# Side-chain changes in a minibinder for a bacterial helix-two turn-helix protein

Target sequence: MVPTPPSLTQQQRVEASRLAVANRRRRAEVKRLVKTGQLSLEELFELAAREECIAQMRAYDLISALPAIGEVKAERIMKAAQIAKTRRIRGLGPKQRAELFRALVR

Starting binder sequence: LSDEEKARIVRGVMEPANAGDMEGVVRRANKINDVDALMRTFESVFEKLDELRREGDRERVAFFNRVLKAVIKRLREVAAEIAASQ

A model of the two together, with the target as the first chain:
């Protein structure tokens, strides 16, 4: 006799909830590492190339979290690079990624 | 610097990079003093990384990430030299 597993619908809800929690935790961890200077911009781009959860994060949220950058400077940098505030990390082309480095060294 | 000189500088880094010669990359990158030439080099490296990732060439992706870090290090040095001269 096999123990009765949760219903297929119930299993789907539990799995989705676990994934959502894991994704929220991963994004919060990455943001914290950026804010404390433990994750560089180049490392962030490398992670985003491998992790969809990170690739979906908004560029504005990550740029504004960088040390010594705030909302005002992040907005100015992104406007100069012609990057919309809603732009996700995966949507940044080579030229836009390079321009962010230029802005961040000065 | 002219556009032609900047293009030459970019090729100077990308040629040894494409040949897998990290020592050559570092040597050529360390000679760059022009921020715009560094920015064009960044763009070329990112374009190459995107291409290599689409091809699934993990070994060359790792190599070009090292190239990227060398160019970033040079940009920081140049920026610091400019700030110190203010």

The target is a bacterial integration host factor-like helix-two turn-helix domain-containing protein, or possibly one domain of it. The site is largely helical, with a nonpolar patch (Phe45, Pro94, Ala98, Phe101 and Val105) accompanied by acidic residues such as Glu42 and Glu46 and basic ones such as Lys95, Arg97 and Arg102. The 86-residue binder meets it with its third and fourth helices.

All structures and binding changes described here are computational predictions, unconfirmed by measurement. Each variant adds one mutation to the reference, the best design so far, which at first is the starting binder.

## Phe46Tyr

Suppose Phe46Tyr were present. Would the design become a poorer binder? Yes, it is predicted to be a far poorer one.

Phe46, on binder helix 3, nestles among the target's Phe45, Pro94, Arg97, Ala98 and Phe101. Tyrosine adds only a hydroxyl, yet the variant cannot be placed reliably on the target. This largely nonpolar pocket may offer the hydroxyl neither room nor a hydrogen-bond partner.

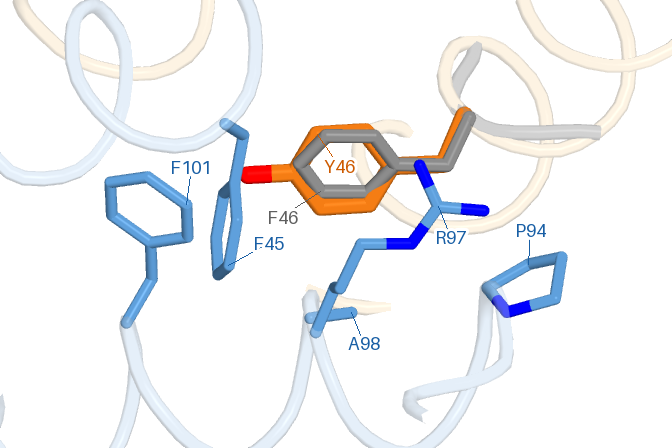
Phe46Tyr laid onto the reference pose, with the old side chain in gray, the new one in orange, and target Phe45, Pro94, Arg97, Ala98 and Phe101 in blue. Here and below, any dashes link polar atoms that lie close in one sampled model; a bond that most other predictions lack is treated as absent in the text.

## Glu43Met

Is Glu43Met harmful or helpful? Very harmful, according to the prediction.

The binder's Glu43, on helix 3, lies against target Pro94 and Lys95. With methionine, no convincing bound arrangement emerges. Methionine has a similar reach but no charge, so the glutamate may contribute a general attraction to the lysine as well as packing.

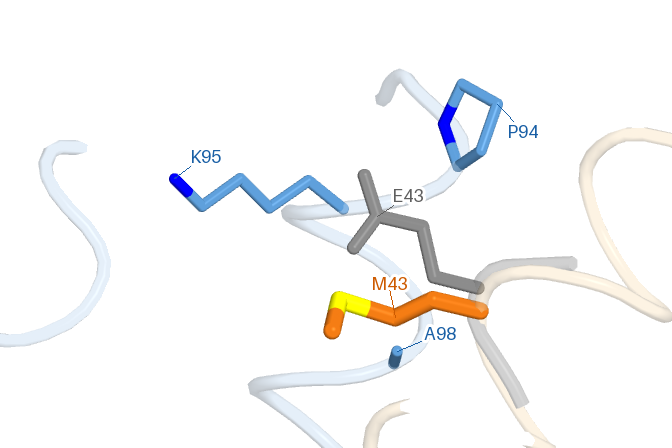
Glu43Met superimposed on the reference pose, beside target Pro94, Lys95 and Ala98.

## Asp50Ala

Is the Asp50Ala variant likely to gain or lose affinity? It is expected to lose a great deal.

Asp50, on binder helix 3, forms a salt bridge with target Arg97. Alanine cannot do so, and the variant's position on the target becomes uncertain. The binder's own Arg53 is also close to that arginine, so the aspartate may additionally ease the repulsion between two positive charges.

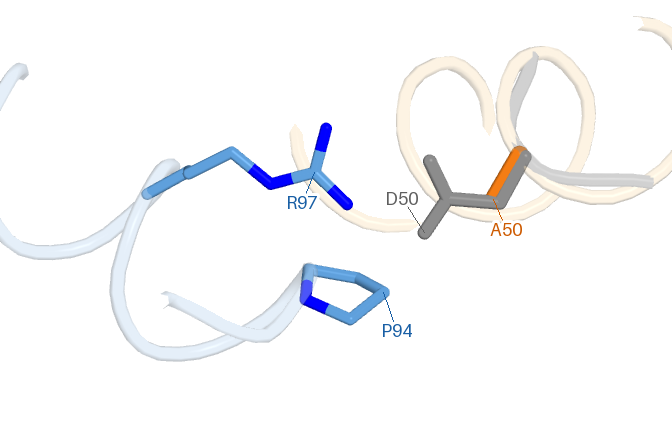
Asp50Ala laid onto the reference pose, near target Pro94 and Arg97.

## Val35Glu

Does Val35Glu weaken binding? No, it greatly strengthens predicted binding.

Val35, on binder helix 3, has no consistent contact with the target. Glutamate reaches far enough to rest against target Arg102 and form a salt bridge with Arg106, in a target loop. On helix 4, binder Asn65 gains a hydrogen bond to target Glu46, while binder Lys69 touches target Glu42 and pairs with target Glu43. Placing an acid beside two arginines probably drives the gain and may settle the wider interface. This variant becomes the reference.

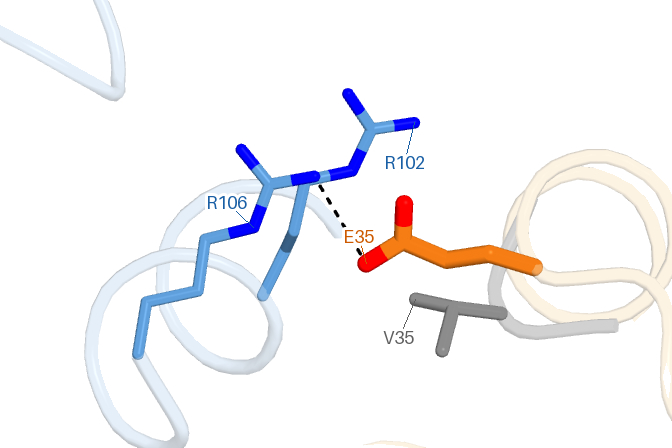
Val35Glu with target Arg102 and Arg106.

## Lys69Gly

Suppose the binder carried Lys69Gly. Would it bind more poorly? Yes, it is modelled as a poorer binder.

Glycine gives up the helix 4 lysine's packing against target Glu42 and its salt bridge with target Glu43. A new bridge between binder Arg53 and target Glu46 apparently does not make up the difference. The lost positive charge is a plausible cause, though glycine also tends to destabilize helices. Lys69 stays.

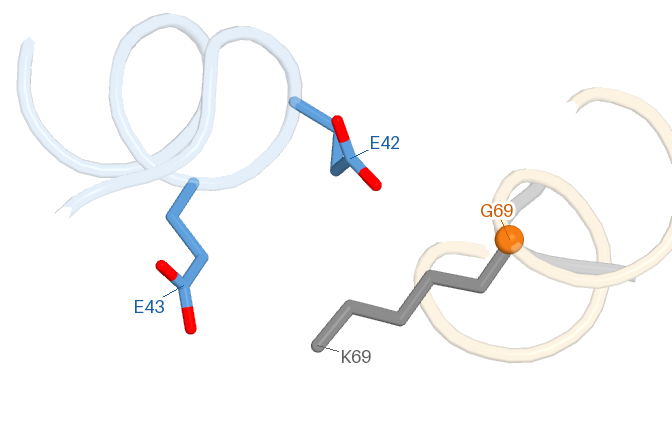
Lys69Gly with target Glu42 and Glu43.

## Met39Val

Is Met39Val harmful or helpful? Helpful, as computed.

Met39, on binder helix 3, touches target Ala98, Glu99 and Arg102. Valine keeps the contacts with Ala98 and Arg102, and binder Glu35 gains a salt bridge to that same arginine. The shorter side chain may leave the arginine freer to approach the acid, a benefit that could outweigh the lost contact. The reference is now Val35Glu/Met39Val.

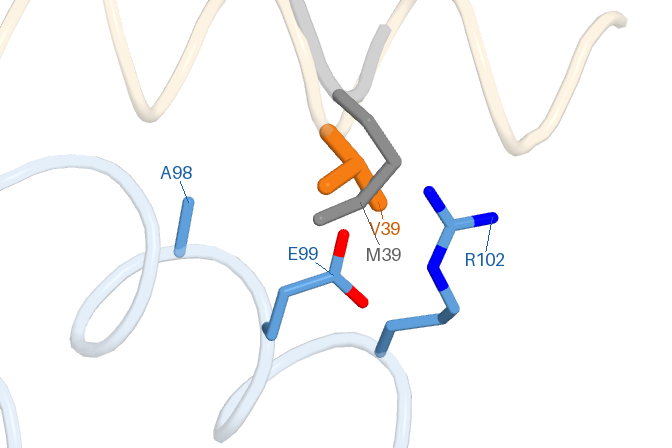
Met39Val with target Ala98, Glu99 and Arg102.

## Glu35Val

Is Glu35Val likely to raise or lower affinity? It is predicted to lower it sharply.

Restoring valine removes the binder's salt bridges from this position to target Arg102 and Arg106, and leaves no dependable model of the complex. Binder Val39 evidently cannot compensate, which fits the idea that its benefit comes partly through the glutamate.

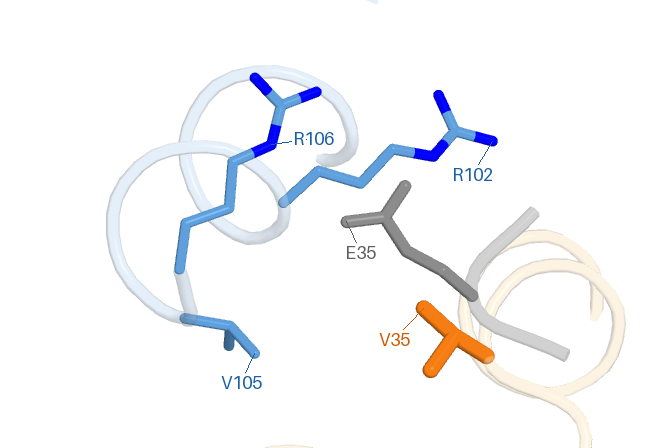
Glu35Val with target Arg102, Val105 and Arg106.

## Ala79Ser

Does Ala79Ser weaken binding? Yes, modelled binding is much weaker.

Ala79, on binder helix 4, makes a small nonpolar contact with target Val105. The serine variant finds no well-defined fit. A valine side chain cannot hydrogen-bond to the added hydroxyl, and serine favors helices less than alanine does, so either effect could contribute.

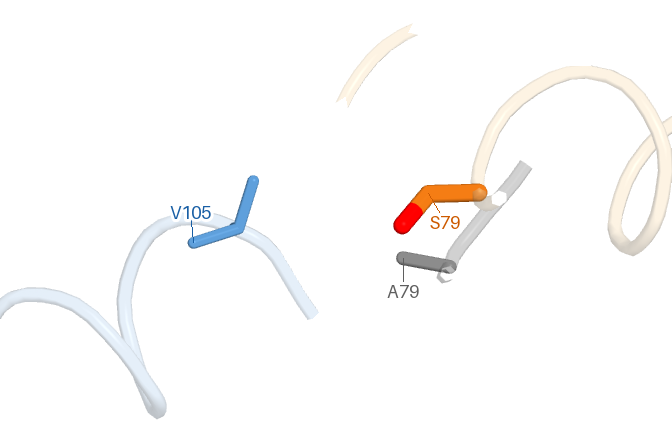
Ala79Ser with target Val105.

## Glu35Asp

Suppose Glu35Asp were introduced. Would the result be a poorer binder? Yes, a much poorer one is predicted.

Aspartate keeps the charge that binder Glu35 presents to target Arg102 and Arg106, but is one methylene shorter. The complex can no longer be modelled with confidence, which suggests that bridging these arginines takes reach as well as charge.

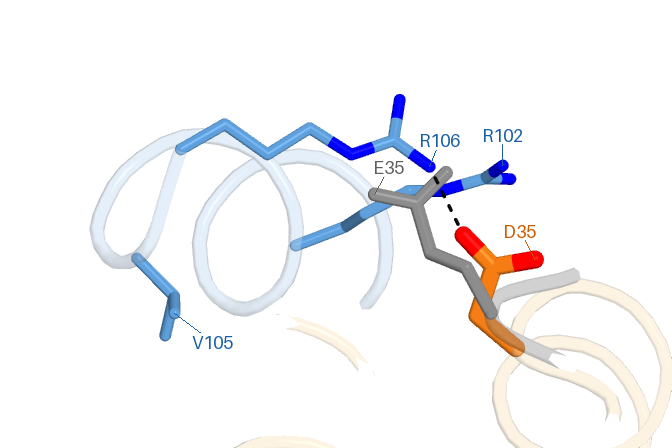
Glu35Asp with target Arg102, Val105 and Arg106.

## Leu75Ser

Does Leu75Ser harm or help? It does considerable harm to computed binding.

Leu75, on binder helix 4, covers target Phe101 and Val105, whereas serine only grazes the valine. Binder Arg76 now contacts target Val105, but binder Ala79 no longer does. The salt bridges from binder Glu35 to target Arg102 and from binder Lys69 to target Glu43 also disappear. Removing nonpolar bulk here seems to loosen the interface well beyond the mutated residue.

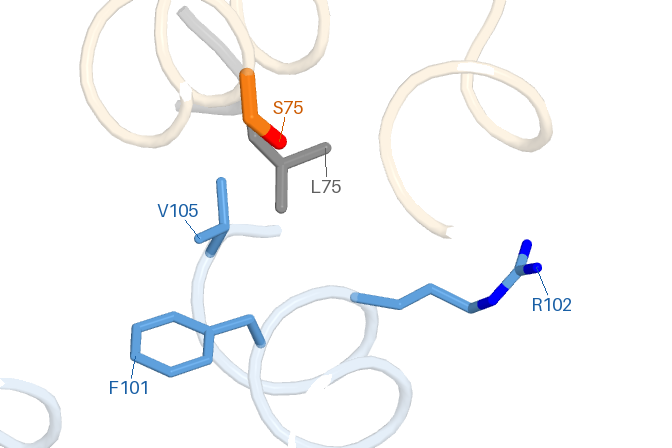
Leu75Ser with target Phe101, Arg102 and Val105.

## Phe46Trp

Should the Phe46Trp variant gain or lose affinity? A large loss is expected.

Tryptophan brings a larger ring system to the target pocket around Phe45 and Phe101, where the binder's phenylalanine sits, and no trustworthy placement results. Taken together with tyrosine, this points to a pocket with little room beyond that needed for a phenyl ring.

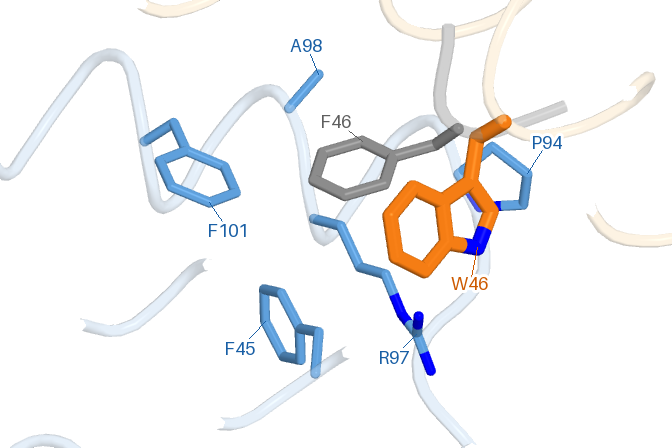
Phe46Trp with target Phe45, Pro94, Arg97, Ala98 and Phe101.

## Glu43Ala

Does Glu43Ala weaken binding? Yes, the prediction is that it does so severely.

Alanine still touches target Pro94 but loses the glutamate's contact with target Lys95. Separately, binder Lys69 loses its salt bridge with the target's own Glu43. Since the longer methionine also fares badly at binder position 43, length alone seems insufficient, and the acidic group probably matters.

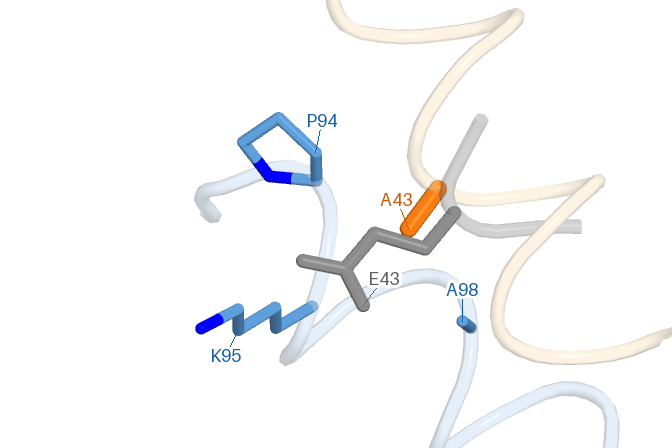
Binder Glu43Ala with target Pro94, Lys95 and Ala98.

## Glu35Arg

Suppose Glu35Arg were present. Would binding suffer? Yes, it is predicted to suffer greatly.

The mutation puts a positive charge where the binder's glutamate pairs with target Arg102 and Arg106, and the variant has no clear binding position. Repulsion is plausible, although valine and aspartate indicate that losing the glutamate is already very costly without it.

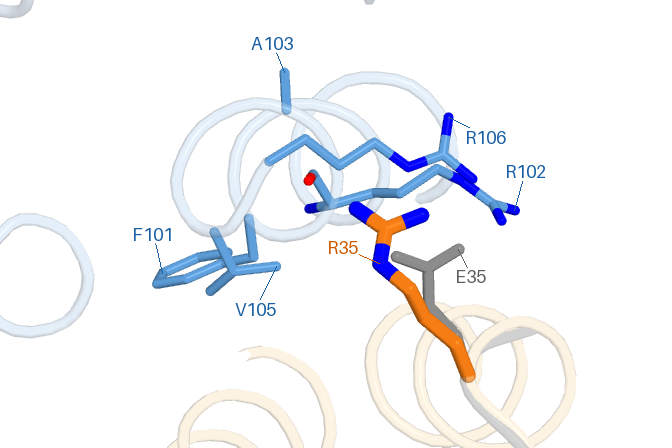
Glu35Arg laid onto the reference pose, with target Phe101, Arg102, Ala103, Val105 and Arg106.

## Ala79Phe

Is Ala79Phe harmful or helpful? Strongly harmful, in the modelling.

Phenylalanine is nonpolar, like the binder alanine that meets target Val105, but it is far bulkier, and no reliable complex is obtained. The ring may hold helix 4 away from the target. With serine also disfavored, the position appears to need a side chain that is both small and nonpolar.

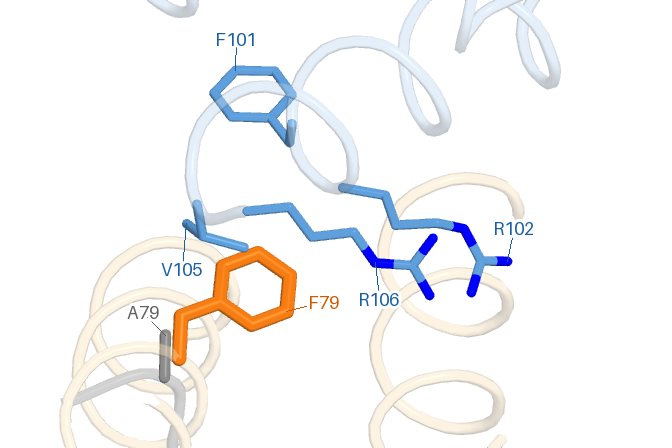
Ala79Phe superimposed on the reference pose, with target Phe101, Arg102, Val105 and Arg106.

## Asp50Ile

Is affinity likely to rise or fall with Asp50Ile? It is computed to fall steeply.

Isoleucine offers more packing surface than alanine but likewise cannot replace the binder's salt bridge to target Arg97, and the bound arrangement is again uncertain. Two nonpolar replacements of different sizes fare alike, which implicates the missing charge.

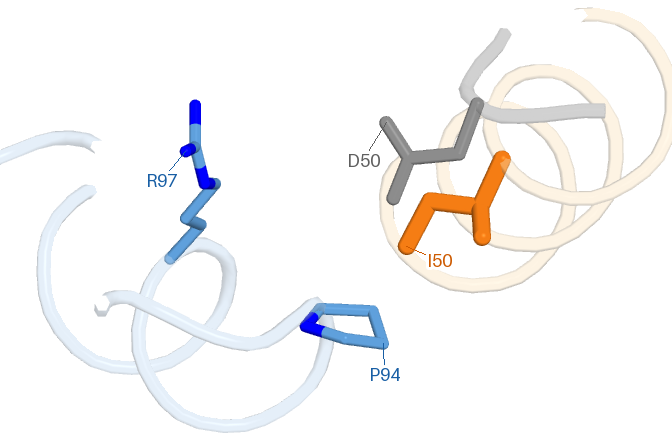
Asp50Ile with target Pro94 and Arg97.

## Asp36Trp

Does Asp36Trp weaken binding? Yes, by a wide predicted margin.

In the reference, Asp36 on binder helix 3 forms a salt bridge with target Arg102. Tryptophan lies against the same arginine but supplies no opposite charge. Aromatic rings can interact well with arginine, yet here that contact seems a poor substitute for an ion pair.

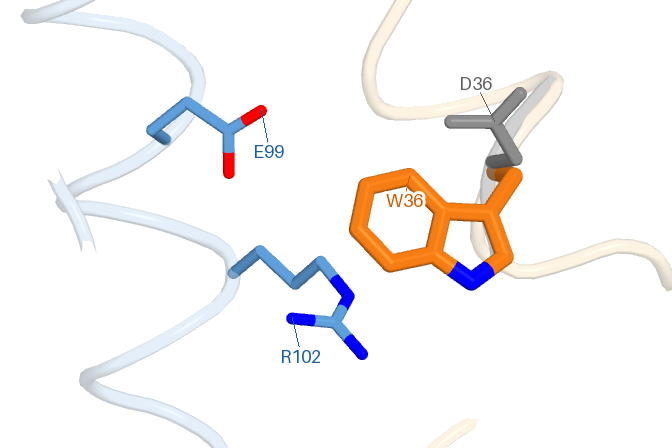
Asp36Trp with target Glu99 and Arg102.

## Phe42Ile

Suppose the design carried Phe42Ile. Would it become a poorer binder? No, it is predicted to be a better one.

At this position on binder helix 3, both phenylalanine and isoleucine contact target Ala98 and Phe101, so the local contacts do not explain the gain. Elsewhere, binder Arg76 acquires a salt bridge with target Glu42, perhaps because the smaller side chain lets the helices sit a little differently. Ile42 is kept.

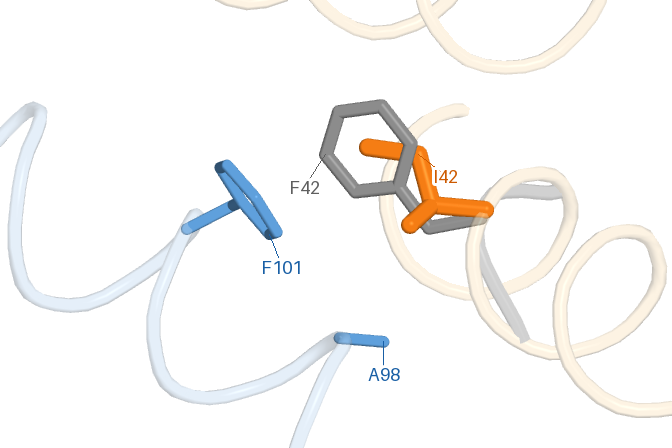
Phe42Ile with target Ala98 and Phe101.

## Val35Glu/Met39Val/Phe42Ile

The best design of the series carries Val35Glu/Met39Val/Phe42Ile. It is predicted to bind far better than the starting binder, and its interface is modelled with confidence.

Its sequence is: LSDEEKARIVRGVMEPANAGDMEGVVRRANKINDEDALVRTIESVFEKLDELRREGDRERVAFFNRVLKAVIKRLREVAAEIAASQ

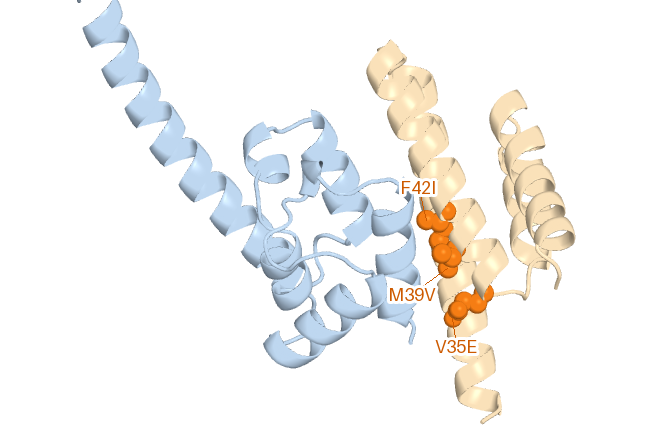
The whole final complex, with the target in pale blue, the binder in pale orange and the side chains changed by Val35Glu/Met39Val/Phe42Ile as orange spheres.

## What this target wants from a binder

The predictions favor a closely fitted nonpolar center. The binder's Phe46 occupies the pocket around target Phe45 and Phe101, its Leu75 spans target Phe101 and Val105, and its small Ala79 rests against that valine. Near target Ala98, the compact, branched Val39 and Ile42 serve the binder better than methionine and phenylalanine, respectively.

Around that center, they favor complementary charges. Binder helix 3 presents acids to the target's bases: Glu35 to Arg102 and Arg106, Asp36 to Arg102, Asp50 to Arg97, and Glu43 alongside Lys95. Binder helix 4 presents basic and polar groups to the target's acids. In the final design its Arg76 pairs with target Glu42, its Asn65 hydrogen-bonds to target Glu46, and its Lys69 pairs with target Glu46 instead of the earlier partner, target Glu43.

The predictions argue against replacing those binder acids with nonpolar residues, shortening Glu35 or reversing its charge, and stripping away the Lys69 side chain. They also disfavor extra bulk at binder positions 46 and 79, and the hydroxyl-bearing replacements tried at 46, 75 and 79.